# Minibinder variants against a Pseudomonas helix-turn-helix protein

The target was a helix-turn-helix domain-containing protein from Pseudomonas, and the sequence used may represent just one domain of it. The binding site lay mainly along its C-terminal helices, a hydrophobic surface bordered by charged side chains.

Target sequence: QPKKGGLGSMHRLGELRHDEMTVAQNIRKAREAKGYTQDEAAARCGISLSMWKKYESGTNLPTADKIANLASGLGVSADEIIFESDQRSVPAELVALFKEITRLPEQDQAEIRRALKGHLMILHQQYM

Starting minibinder, 73 residues in three helices: SLAGMTRRERLERRIEEEVERRLRESGASPRAVELALKVARLFYKALGDRETFREMVRTILERFFGIPVEEAQ

The two are predicted to dock like this:
Amino acid sequence: QPKKGGLGSMHRLGELRHDEMTVAQNIRKAREAKGYTQDEAAARCGISLSMWKKYESGTNLPTADKIANLASGLGVSADEIIFESDQRSVPAELVALFKEITRLPEQDQAEIRRALKGHLMILHQQYM
Amino acid sequence: SLAGMTRRERLERRIEEEVERRLRESGASPRAVELALKVARLFYKALGDRETFREMVRTILERFFGIPVEEAQ
């Protein structure tokens, strides 16, 4: 049965495969930013080279304690390993923009609030 | 490319155009228009995660603009 369970472990592994590719890309990027070989990065994180290669290929998803080891050994935060980069920066960018907005004349701030509220409410309804 | 624009890109352009139109009609400064469009673009980056989007909208509108946002089920 190709729809469900037709590929054996599909009910368990399919969703992990997507997450494993995101994590794999972040691990590789962090290693390359430090200039480490896979062997050097594995040693710094306390992970075998064999398992390191599985993490970077997306074959395996690290457990939570392995993600902490990866973050520590690669000198990044755990969220830099777990999340896609565009989702990590949005709250900080919004706060910075709103700080700039609060320096505008209050009339401008009121008009921005009015313009954005209507559209954000529509987006919220449309994408719920 | 097919149409050259994805569904998200078409929606983003529509919203940017409407935000800009409303602000220009109200006489808002060019800086106000610029900052409002930057905020709109960032909200689109968050749309791929419904819970993240809802939390950000609520927090920003309530905390920074004083605008209550209803939560839909």
């Amino acid at each position: 049965q190709p729809k469900k369970g037709g590929l054996g472990s599909m009910h368990r592994l399919g969703e992990l495969r997507h997450d494993e590719m995101t994590v794999a890309q972040n691990i590789r990027k962090a290693r390359e930013a430090k200039g480490y070989t896979q062997d050097e990065a594995a040693a710094r994180c306390g992970i075998s080279l064999s398992m390191w290669k599985k993490y970077e290929s997306g074959t395996n998803l690290p457990t939570a304690d392995k993600i902490a080891n990866l973050a520590s050994g690669l000198g990044v935060s755990a969220d830099e390993i777990i999340f896609e980069s565009d989702q990590r920066s949005v709250p900080a960018e919004l706060v910075a923009l709103f700080k700039e907005i609060t320096r505008l004349p209050e009339q401008d701030q009121a008009e921005i609030r009015r313009a954005l509220k209507g559209h954000l409410m529509i987006l919220h309804q449309q994408y719920m | 490319s097919l149409a050259g624009m994805t569904r998200r890109e078409r929606l983003e352009r529509r919203i940017e155009e409407e935000v800009e139109r409303r602000l220009r009609e109200s006489g808002a400064s060019p800086r106000a228009v610029e900052l409002a469009l930057k905020v709109a673009r960032l909200f689109y980056k968050a749309l791929g995660d419904r819970e993240t989007f809802r939390e950000m909208v609520r927090t920003i509108l309530e905390r920074f603009f004083g605008i209550p946002v209803e939560e839909a089920q």

All structures and binding changes described here were predicted by computation, and none was measured. Each variant was made from the current lead, the best design up to that point, and compared with it. Changes always refer to binder residues.

## I60A

Predicted affinity rose with I60A, in helix 3, and this variant became the current lead. The isoleucine had rested against target L94 and F98, whereas alanine reached only F98. Nearby contacts rearranged: binder T59 met target L94 and binder E55 met target P91, while binder L61 left target L120. A smaller side chain may have let the helix settle more comfortably.

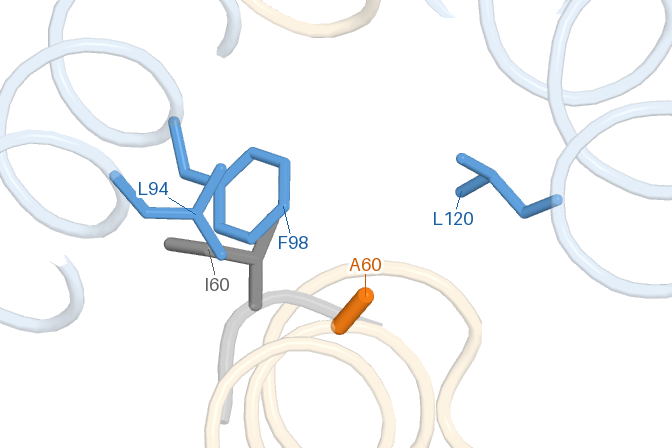
I60A beside target L94, F98 and L120, with the old side chain in gray, the new one in orange and target residues in blue. These views use one predicted model apiece and draw its polar contacts as dashes; the discussion ignores those that don't recur across predictions.

## L23F

The L23F variant was expected to be a weaker binder and was set aside. In helix 1, leucine had touched target E111, I112 and A115. Phenylalanine kept the first two but lost A115, suggesting that a flat, rigid ring fitted this patch less well than a branched side chain.

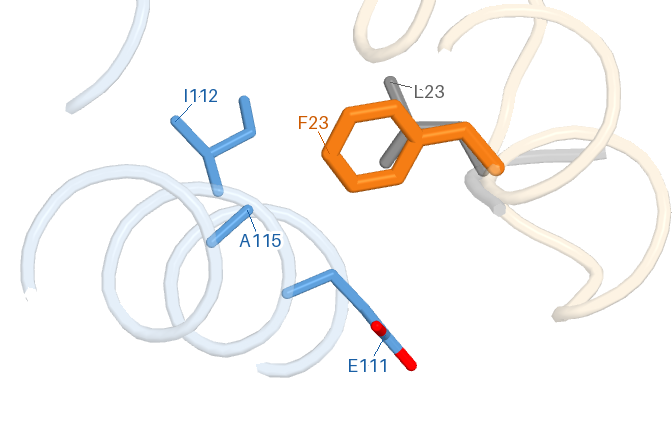
L23F with target E111, I112 and A115, the old binder superimposed on the new pose.

## V19I + A32D

Together, V19I and A32D were predicted to diminish binding, so neither was kept. Isoleucine 19 made fuller contact with target H119 than valine had. In helix 2, aspartate 32 still lay against target D108 and I112, but it put a negative charge beside D108, and binder S29 lost its hydrogen bonds to that residue. Repulsion was a plausible cause, although A32D was not tried alone.

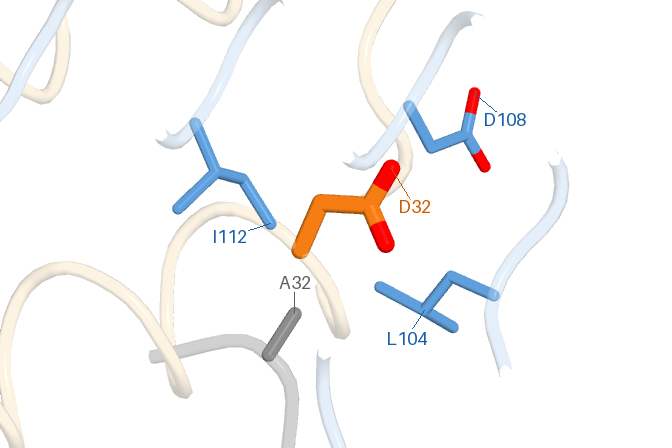
A32D among target L104, D108 and I112.

## S29Y + D49L + F64Q

Predicted affinity fell sharply with S29Y + D49L + F64Q, and the current lead stood. The variant could not be placed reliably on the target, so only the old contacts offered clues. Binder S29 had hydrogen-bonded to target D108, and binder D49 had only grazed target Y127. Binder F64 had nestled among target F98, I101, I112, R113 and L116. Making that aromatic residue polar could have been costly, as could replacing the small serine, but the effects were not separated.

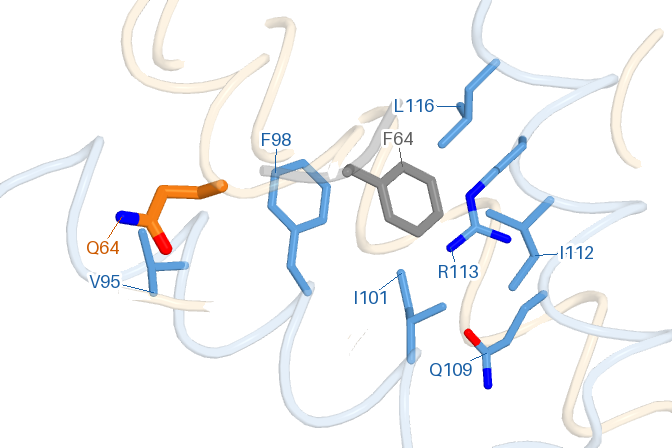
F64Q, overlaid on the earlier design's pose, with target V95, F98, I101, Q109, I112, R113 and L116.

## I67D

I67D left predicted affinity about the same and was not adopted. In this comparison, neither isoleucine nor aspartate held a lasting target contact from the loop after helix 3, which probably explained why a charge was tolerated.

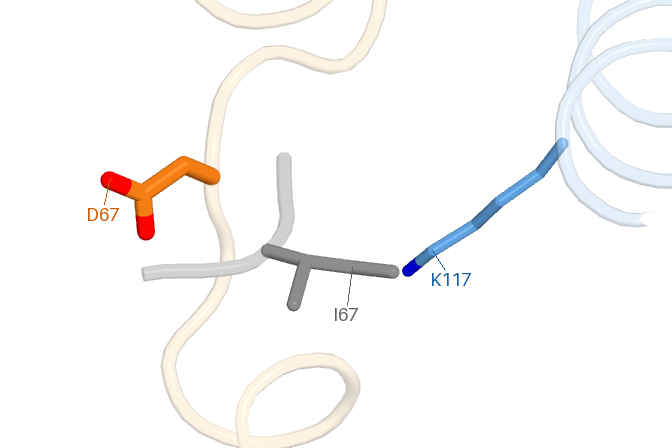
I67D near target K117.

## L35V + L42F + F65I

The combination L35V + L42F + F65I was expected to be a much weaker binder and was dropped. In helix 2, the shorter valine 35 no longer reached target L104, while phenylalanine 42 traded target L97 for P91. In helix 3, isoleucine 65 lacked the old ring's contact with target L116. The binder also shifted, and its V39 came away from target L94 and F98. All three replacements were hydrophobic, so the likely problem was shape.

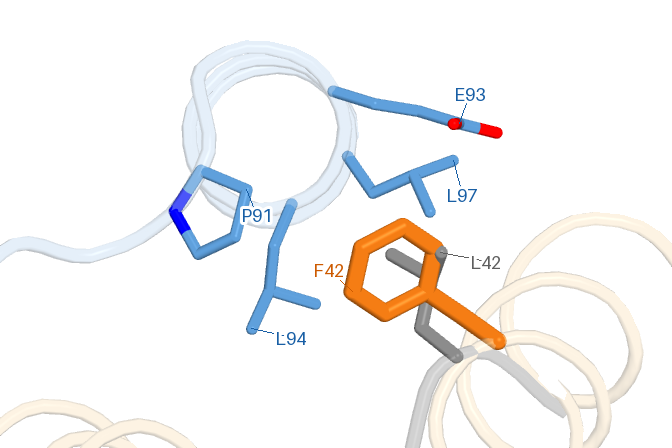
L42F with target P91, E93, L94 and L97.

## R31E + L35R + E55L

R31E + L35R + E55L was predicted to diminish binding greatly, leaving the current lead in place. Glutamate 31 gave up the salt bridge that arginine had made with target E100. Arginine 35 formed its own bridge to E100, but lost the leucine's contact with target L104. Leucine 55 did not maintain the glutamate's contact with target P91. The relocated salt bridge apparently could not make up for the combined losses, perhaps because it brought a charge into a hydrophobic patch.

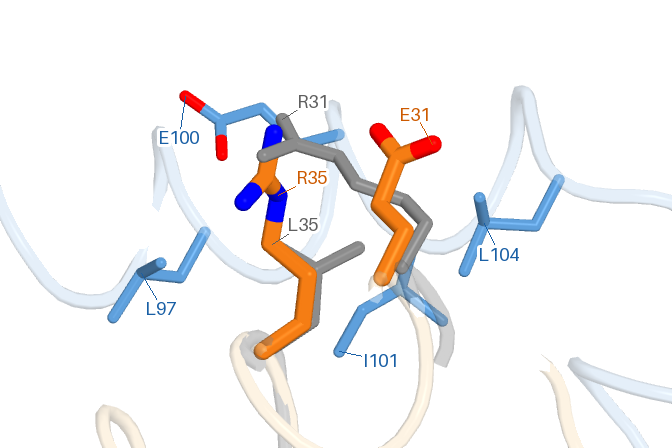
L35R and R31E with target L97, E100, I101 and L104, the old binder superimposed on the new pose.

## L23S + R50K + F65L

With L23S + R50K + F65L, predicted affinity fell, and the changes were discarded. Serine 23 kept none of the leucine's contacts with target E111, I112 and A115. Leucine 65 stayed against target R113 and K117 but lost L116 and L120. Lysine 50 gave up only glancing contacts with target Y127 and M128. Reduced hydrophobic contact at binder positions 23 and 65 seemed the likeliest explanation.

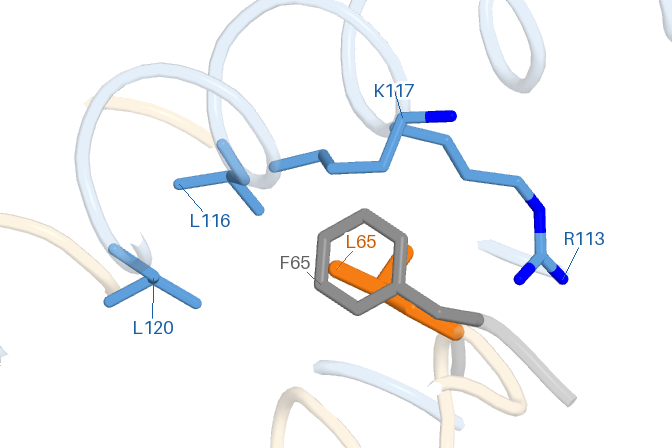
F65L beside target R113, L116, K117 and L120.

## A40V + T52V

A40V + T52V was predicted to boost binding, and both changes joined I60A in the current lead. Position 40, in helix 2, only brushed target L116 before and after. In helix 3, valine 52 retained the threonine's contact with target V90 and added Q87. Exchanging a hydroxyl for a methyl group may have suited the nonpolar V90, though neither change was tested separately.

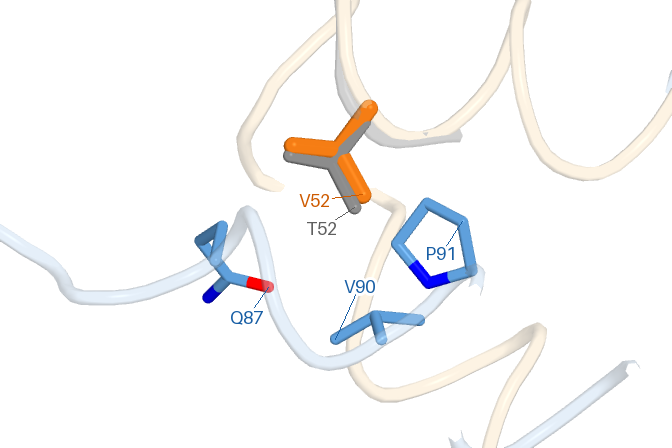
T52V with target Q87, V90 and P91, the old binder superimposed on the new pose.

## S29F + A60I

The S29F + A60I variant was expected to be a weaker binder and was not retained. Phenylalanine 29 touched target P105 but gave up the serine's hydrogen bonds to target D108. Restoring isoleucine 60 added contacts with target L94 and L120, while binder F65 lost target L116. The result agreed with the earlier preference for alanine 60, although the lost hydrogen bonds could also have accounted for it.

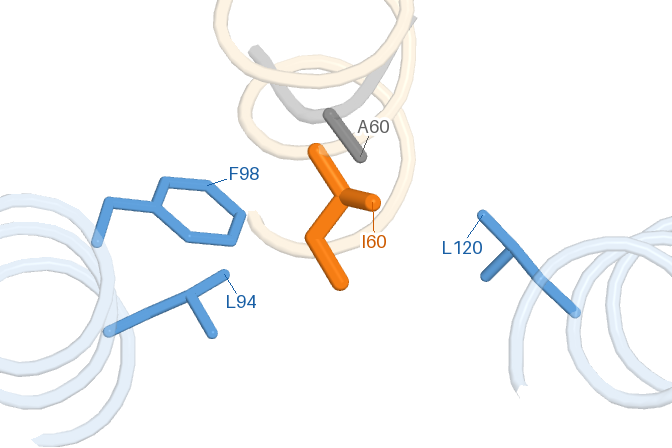
A60I beside target L94, F98 and L120.

## R7A

Predicted binding was essentially unchanged by R7A, so the current lead kept its arginine. That side chain, early in helix 1, had only skimmed target K34, and alanine made no persistent contact. There seemed to be little to lose here.

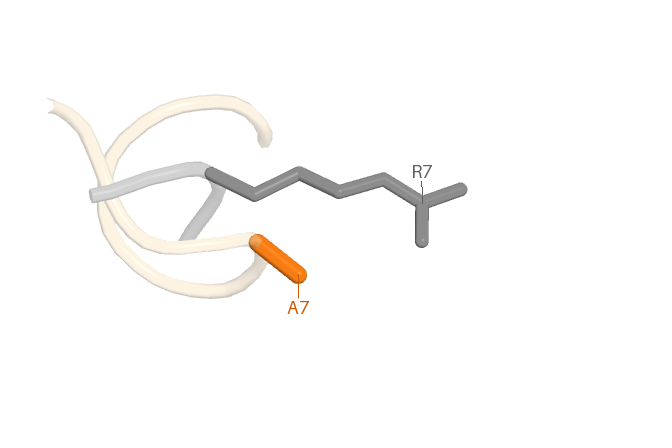
R7A with the old binder superimposed on the new pose and no target residue near enough to draw.

## G4D

G4D made no appreciable difference to predicted affinity and was not carried forward. The glycine, in the N-terminal loop, had formed a backbone hydrogen bond to target R44, whereas aspartate had no stable partner. Elsewhere, binder K45 gained a salt bridge to target E93 and binder R63 left target V95. Either the glycine's bond mattered little or these effects balanced out.

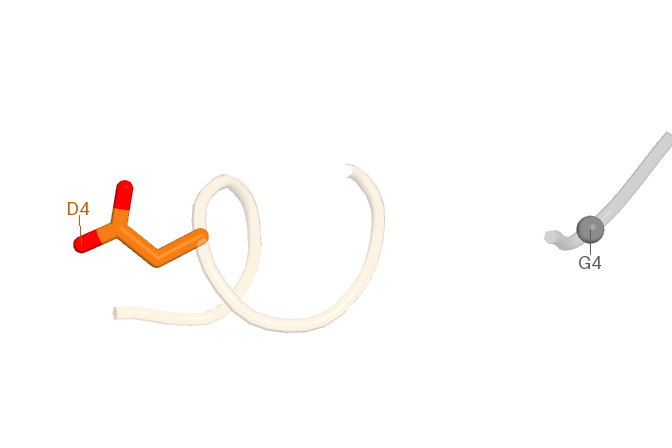
G4D with the old binder overlaid on the new pose and no target residue within drawing range.

## E18Q

The E18Q variant was expected to bind about as well as the current lead, which stayed unchanged. Glutamate at this helix 1 position had no regular target partner, and glutamine only grazed target H119. The negative charge appeared dispensable.

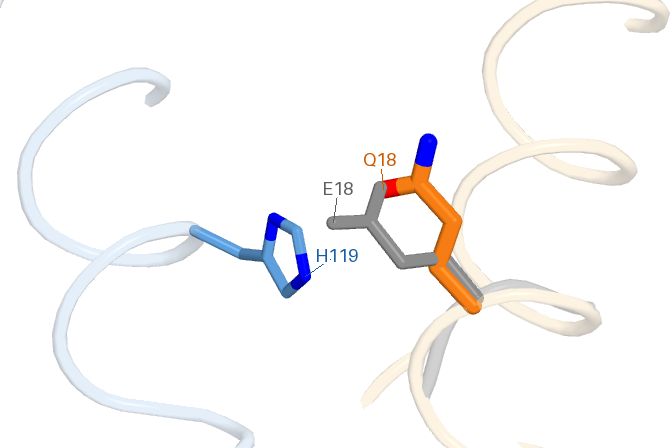
E18Q near target H119, the old binder superimposed on the new pose.

## T6S + I15A + E18L

Predicted affinity rose with T6S + I15A + E18L, and all three entered the current lead. Threonine 6 had touched target K34 and Y36 and hydrogen-bonded to the K34 backbone, while serine only brushed K34. Alanine 15 met target H119 as isoleucine had, and position 18 remained without a lasting contact. These local contacts did not explain the gain. Farther away, binder K45 gained a backbone hydrogen bond to target Q87 and a salt bridge to target E93, so a subtle adjustment across the interface may have contributed.

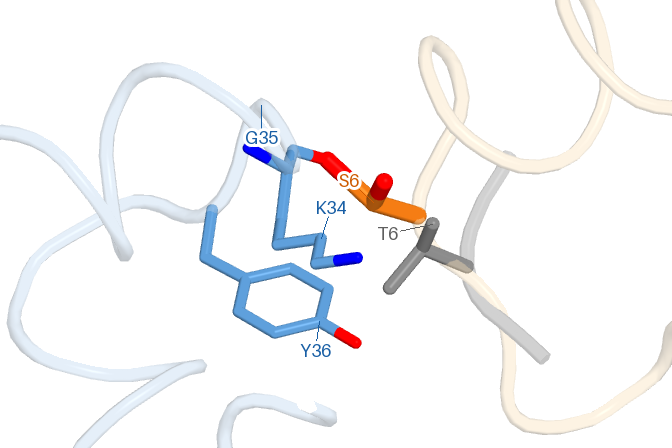
T6S beside target K34, G35 and Y36.

## A32N

A32N was predicted to diminish binding, and alanine was kept. Asparagine preserved the contacts with target D108 and I112 and added hydrogen bonds to target D108 and E111. However, binder S29 lost its backbone hydrogen bond to D108, and binder L23 and S26 parted from target I112 and E111, respectively. The larger side chain probably crowded its neighbors, as aspartate may have done earlier.

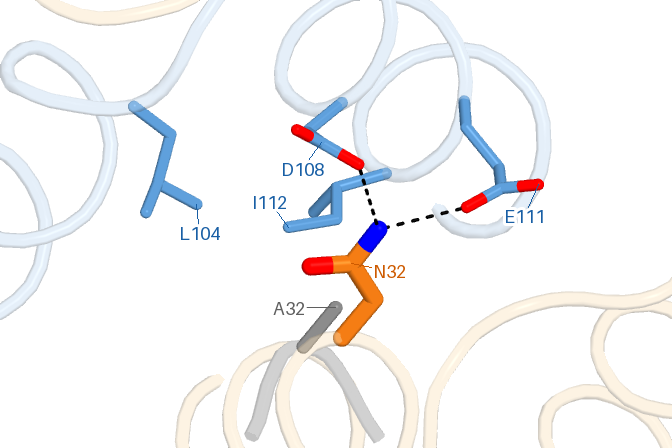
A32N among target L104, D108, E111 and I112.

## R8K + L42A + E55F

Predicted affinity fell for R8K + L42A + E55F, which was set aside. Leucine 42 had spanned target V90, E93, L94 and L97, but alanine reached only L94. Phenylalanine 55 lost the contact with target P91, and lysine 8 lost a faint one with target Y127. The gap at position 42 was a plausible cause, though the other changes may have shared in it.

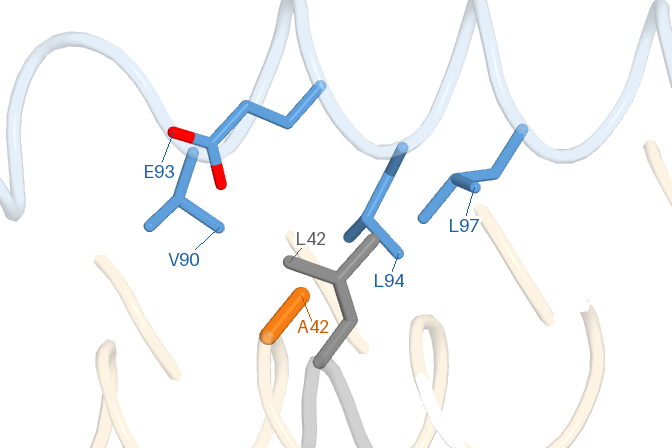
L42A with target V90, E93, L94 and L97.

## F43R

The F43R variant was expected to be a far weaker binder and was rejected. From helix 2, phenylalanine had contacted target L94, L120 and L123. Arginine found no stable partner, and the binder shifted on the target. These leucines offered nothing to offset a charge, which probably made the site unsuitable for arginine.

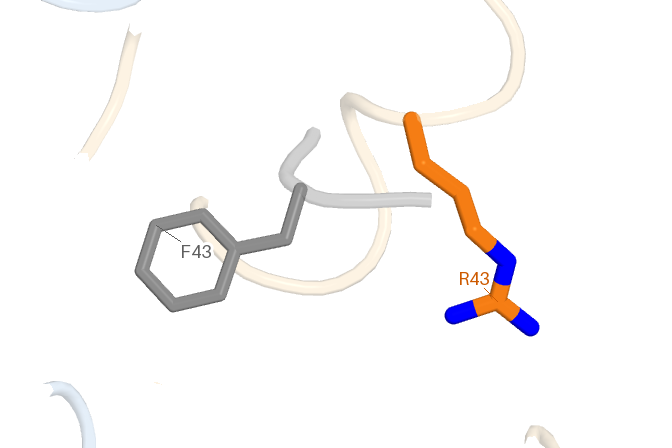
F43R with the old binder superimposed on the new pose and no target residue close enough to show.

## T6S + I15A + E18L + A40V + T52V + I60A

The best design overall carried these six changes and was predicted to bind far more strongly than the start, with a confidently modelled interface.

Final sequence: SLAGMSRRERLERRAEELVERRLRESGASPRAVELALKVVRLFYKALGDREVFREMVRTALERFFGIPVEEAQ

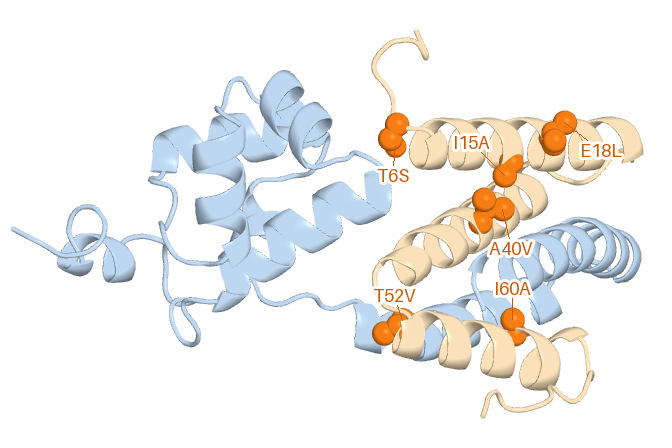
The final complex, with the target in pale blue, the binder in pale orange and side chains that differ from the start as orange spheres.

The predictions favored a closely fitted hydrophobic face on binder helices 2 and 3. Binder L35, V39 and L42 covered the target helix from V90 to I101, while the rings of binder F43, F64 and F65 met target F98, L116, L120 and their neighbors. Binder L23 added contact with target I112 and fared better than phenylalanine. Among these binder positions, only 23 and 43 were tested singly, and 39 was never varied.

Alanine was favored at binder positions 32 and 60, and valine at 40 and 52 as a pair. At the polar rim, the best design paired binder S29, R31 and K45 with target D108, E100 and E93, respectively. Binder positions 4, 7, 18 and 67 tolerated the replacements tried.

The predictions argued against charged or polar groups in the hydrophobic center, an acid beside target D108, bulky residues at binder positions 29 and 32, and resizing the well-fitted leucines and phenylalanines.